Q: The target is a toxin from Actinomycetota, possibly a single domain of it: MEYLFAKSARKHKIGRAHALFVIAKNAPVEFAALAGKSSRLYWIGQDSRGVELEIIGVQLESQILIIHVMPRNFRRIKRRRSNEKG

The starting minibinder is: NNLDLMSPRTLKILRDAKRAIRDMKRDGSISLSDVIIRVRDALNEVRRYASEKEVKALQQELSILMNQ

A: Every structure and outcome here is a computer prediction, with nothing measured at the bench.

Q: What does S33F/V55T/Q59N do to the binder?

A: Predicted binding is sharply reduced. In the parent, the starting design, S33 touches target I44 and hydrogen-bonds to R72, Q59 hydrogen-bonds to the target's E30 backbone, and V55 has no lasting contact. The mutant has no reliable placement, so no mutation can be singled out.

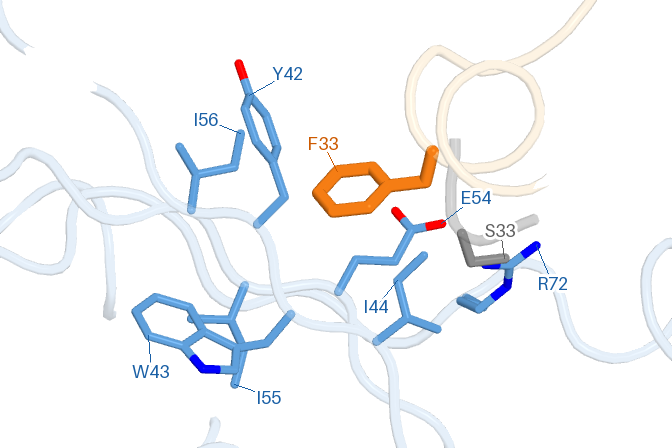
S33F is shown near target Y42, I44 and R72, with the old side chain gray, the new one orange and target residues blue. Only one of the repeated predictions is pictured each time, with dashes for its possible hydrogen bonds; the description keeps to bonds found in a majority of the models.

Q: What about S63T, in the third helix?

A: Computed binding goes down. The parent's serine lies against target F31 and hydrogen-bonds to the A32 backbone. Threonine's extra methyl may crowd that spot, though the mutant's position is uncertain.

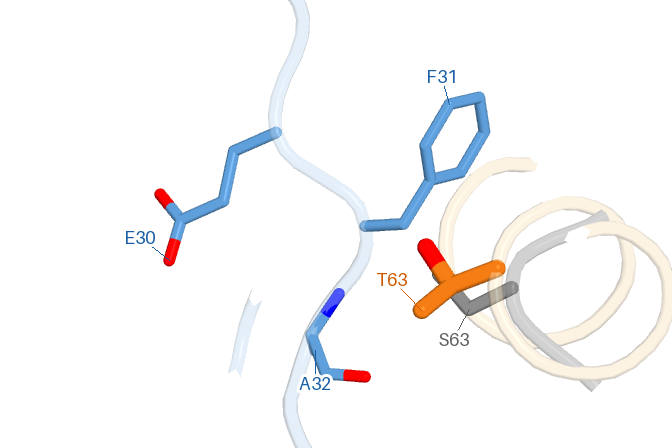
S63T is overlaid on the parent's pose near target F31 and A32.

Q: And R15E/V55T/N67S?

A: The modelled interaction gets weaker, with no dependable pose. Of these binder residues, only N67 contacts the target, touching L34 and hydrogen-bonding with A32 and K37 in a loop. Serine may be too short for that, but the other mutations could contribute.

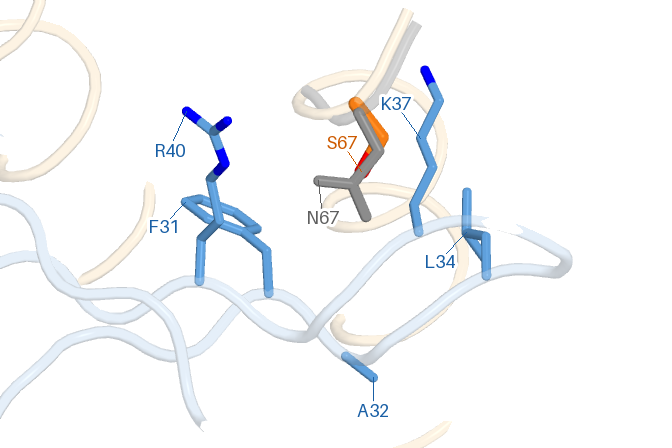
N67S is overlaid on the parent's pose near target A32, L34 and K37.

Q: How does L32Y/R40Y/L62V fare?

A: Predicted binding falls steeply. In the parent, L32 rests on target Y42 and I56, R40 rests on V29, and L62 only grazes F31. The tyrosines may fit these strand residues poorly, but the mutant's placement is too uncertain to tell.

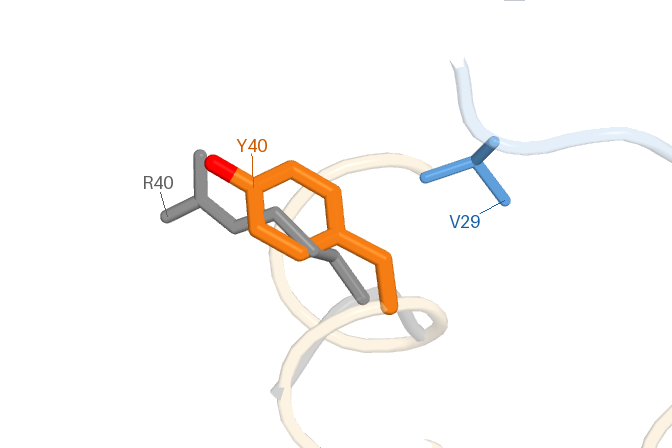
R40Y is overlaid on the parent's pose beside target V29.

Q: What happens with R15E/D16K/Q59N?

A: Predicted binding is improved, and this mutant becomes the parent. The shorter N59 keeps the hydrogen bond to the target's E30 backbone. Binder positions 15 and 16, in the first helix, reverse their charges but make no persistent target contact before or after. These contacts do not explain the gain, and no single mutation can take the credit.

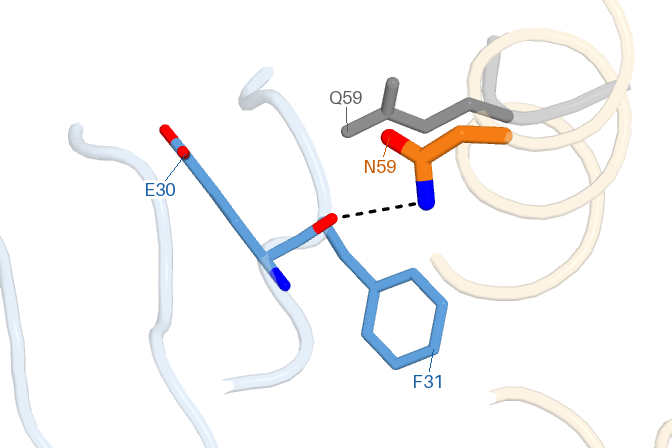
Q59N is shown beside target E30 and F31.

Q: What about G28L/I36L/I37Y?

A: The modelled interaction gets much weaker, and no clear pose emerges. The parent's I36 sits among target V29, F31, Y42 and I44, and its I37 also touches I44. Reshaping both may spoil this hydrophobic fit, while replacing the binder's loop glycine, which makes no steady target contact, could strain the fold.

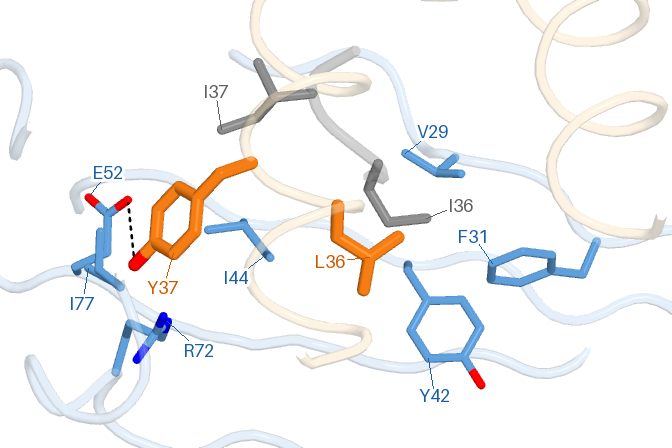
I36L and I37Y are shown near target V29, F31, Y42 and I44.

Q: And I36V alone?

A: Computed binding goes down a long way. Valine still touches target V29, Y42 and I44 but loses F31. It is just one carbon smaller than isoleucine, which suggests this patch needs to be filled closely.

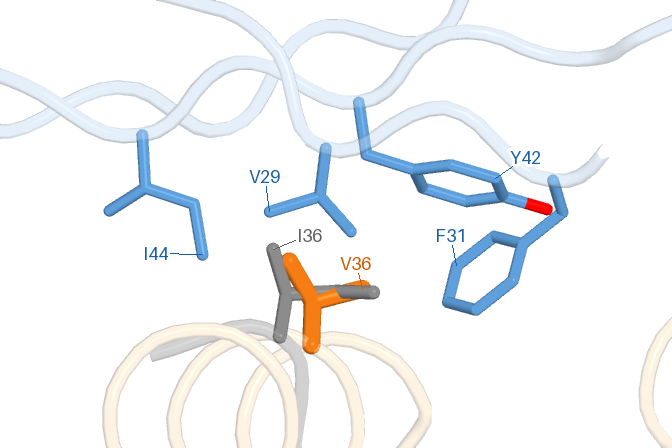
I36V is shown among target V29, F31, Y42 and I44.

Q: What comes of S33V/R40K/S63E?

A: Predicted binding is greatly reduced, leaving no trustworthy pose. In this parent, S33 touches target R72, R40 touches V29, and S63 nestles against F31 and A32. Glutamate cannot donate serine's hydrogen bond to the A32 backbone, which is one possible cause among the three changes.

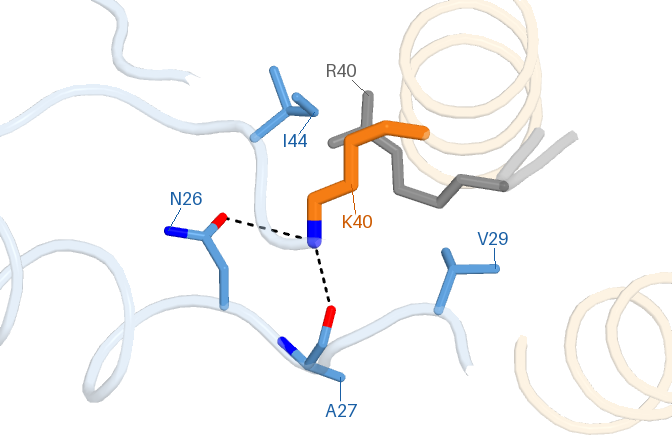
R40K is shown near target A27, V29 and I44.

Q: How does I36Y fare?

A: The modelled interaction weakens greatly, and the binder's placement becomes uncertain. Tyrosine brings a broad ring and a hydroxyl where isoleucine fits among target V29, F31, Y42 and I44. Taken with the valine result, this suggests that shape matters here, beyond simply being large or hydrophobic.

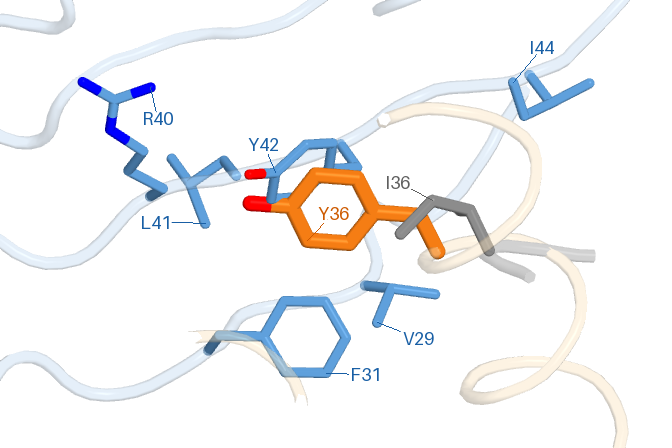
I36Y is overlaid on the parent's pose among target V29, F31, Y42 and I44.

Q: What does I30Q/S33Q/V39E do?

A: Computed binding drops sharply, with no settled pose. The parent's V39 lies on target F31, where a charged glutamate would probably be unwelcome. The binder also changes at S33, beside target R72, and at loop residue I30, which has no regular target contact, so the cause stays open.

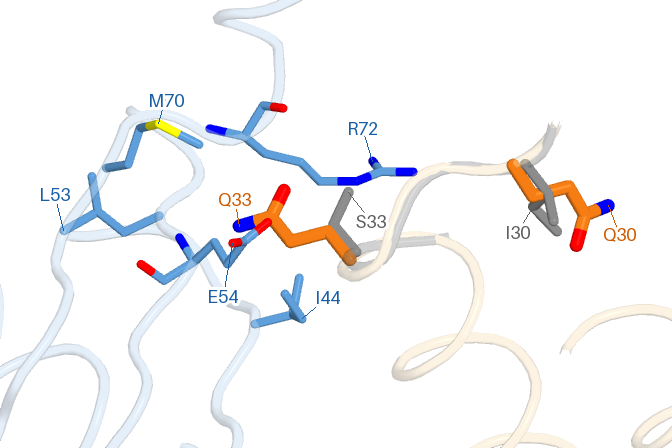
S33Q and I30Q are overlaid on the parent's pose near target I44, E54 and R72.

Q: And the binder's I30D?

A: Predicted binding is reduced. Neither residue holds a contact with the target, yet the binder shifts. Its N59 now presses on target E30 and its M66 on V29, while its S33, V39 and R40 lose their packing on target R72, F31 and V29, respectively. The isoleucine may help hold the binder's own shape.

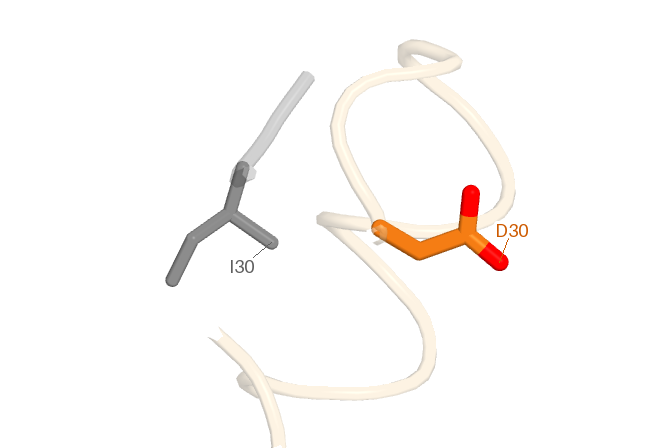
I30D is shown with the old binder overlaid on the new pose and no target residue close enough to draw.

Q: What happens with S33L?

A: Computed binding goes down heavily. Leucine keeps the contact with target R72 and adds I44 and E54, but the binder's neighbouring D34 loses its salt bridge to R72. That loss may outweigh the added packing.

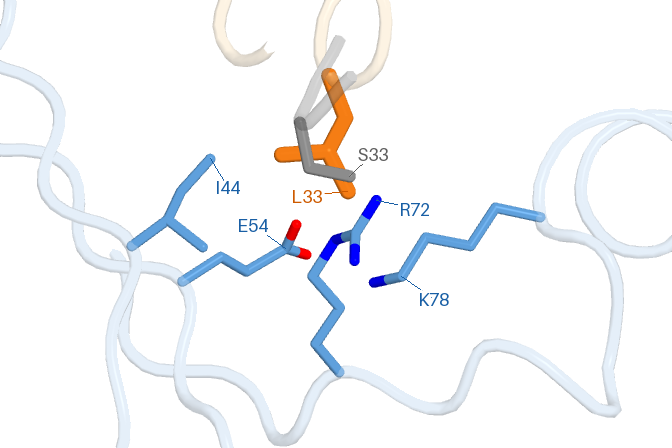
S33L is shown near target I44, E54 and R72.

Q: What about S33Q by itself?

A: The modelled interaction gets far weaker. A long, polar side chain replaces the small serine next to target R72, and may suit the nearby hydrophobic I44 poorly. Without a credible pose, that remains a guess.

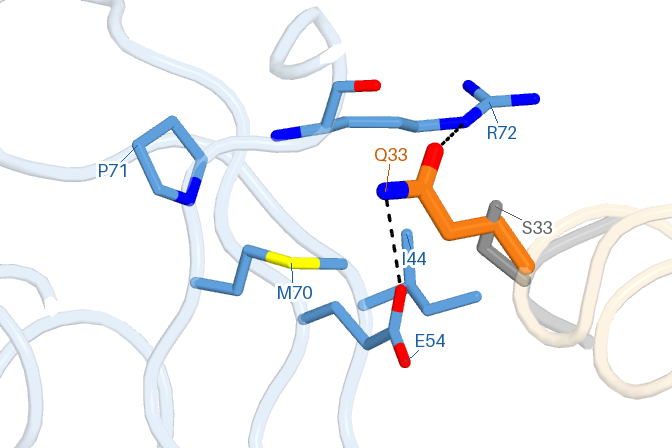
S33Q is shown near target I44, E54 and R72.

Q: How does S63T behave in the present parent?

A: Predicted binding is strongly reduced. Threonine still touches target F31 and A32, but the hydrogen bond to the A32 backbone disappears, and the binder's N67 loses target L34. The added methyl probably keeps the hydroxyl from sitting as serine's does.

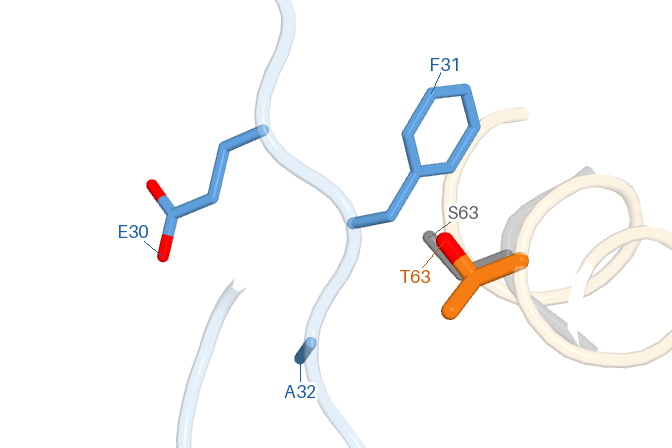
S63T is shown beside target E30, F31 and A32.

Q: And S63V?

A: Computed binding falls a great deal, and no pose is convincing. Valine branches like threonine and has no hydroxyl to offer the target's A32 backbone. Both results fit a tight site that prefers a small hydrogen-bond donor.

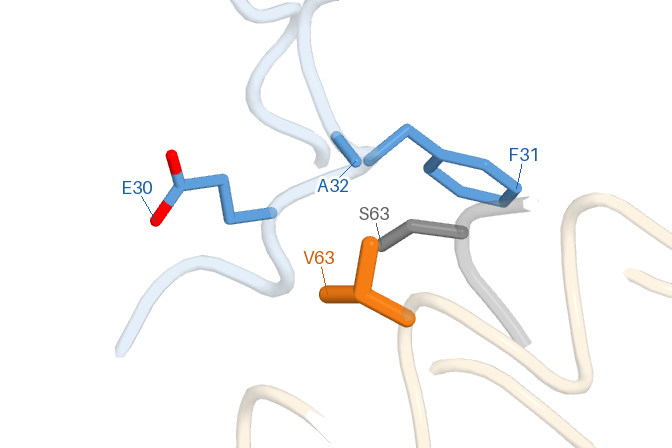
S63V is shown beside target E30, F31 and A32.

Q: What does S33F do on its own?

A: Predicted binding is greatly improved, and the mutation is kept. Phenylalanine gives up serine's contact with target R72 and lies against Y42, I44, E54 and I56, while the binder's D34 keeps its salt bridges to R72 and R76. The flat ring seems to cover strand surface that leucine does not reach, without disturbing the charge pairing. The first mutant also contained S33F, but it included V55T and lacked R15E/D16K, so the surrounding sequence evidently matters.

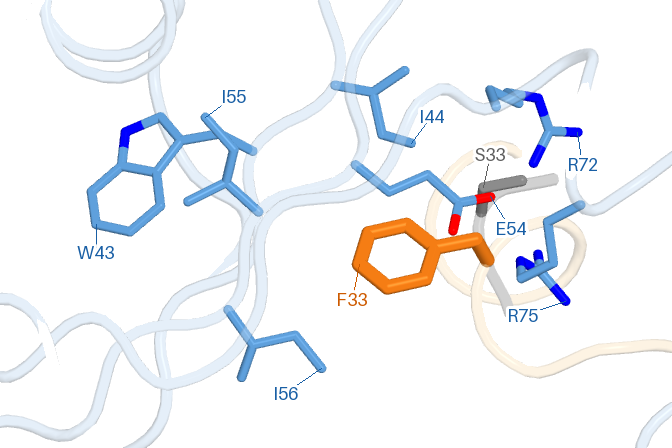
S33F is shown near target I44, E54, I56 and R72.

Q: Which design is best overall?

A: The one carrying R15E/D16K/S33F/Q59N, with a confidently modelled interface and much stronger predicted binding than the start: NNLDLMSPRTLKILEKAKRAIRDMKRDGSISLFDVIIRVRDALNEVRRYASEKEVKALNQELSILMNQ

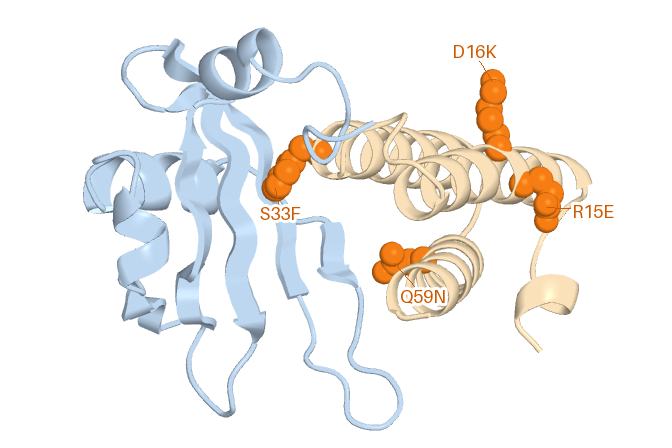
The final complex is shown with the target pale blue, the binder pale orange and the side chains that differ from the start as orange spheres.

Q: What does this target want from a binder?

A: The predictions favor close hydrophobic cover of the target's strands by the binder's second helix. That means phenylalanine at 33 against target Y42, I44 and I56, and isoleucine at 36 among V29, F31, Y42 and I44. Binder I37, V39 and R40 extend that cover, and D34 pairs with target R72 and R76, though none of these is varied alone.

In the binder's third helix, the predictions favor a small serine at 63, hydrogen-bonded to the target's A32 backbone. Around it, binder N59 and N67 bond to the backbone of target E30 and A32, and binder M66 rests on target F31.

They disfavor leucine or glutamine at binder position 33, valine or tyrosine at 36, threonine or valine at 63, and aspartate at 30, even though that loop position does not itself hold on to the target.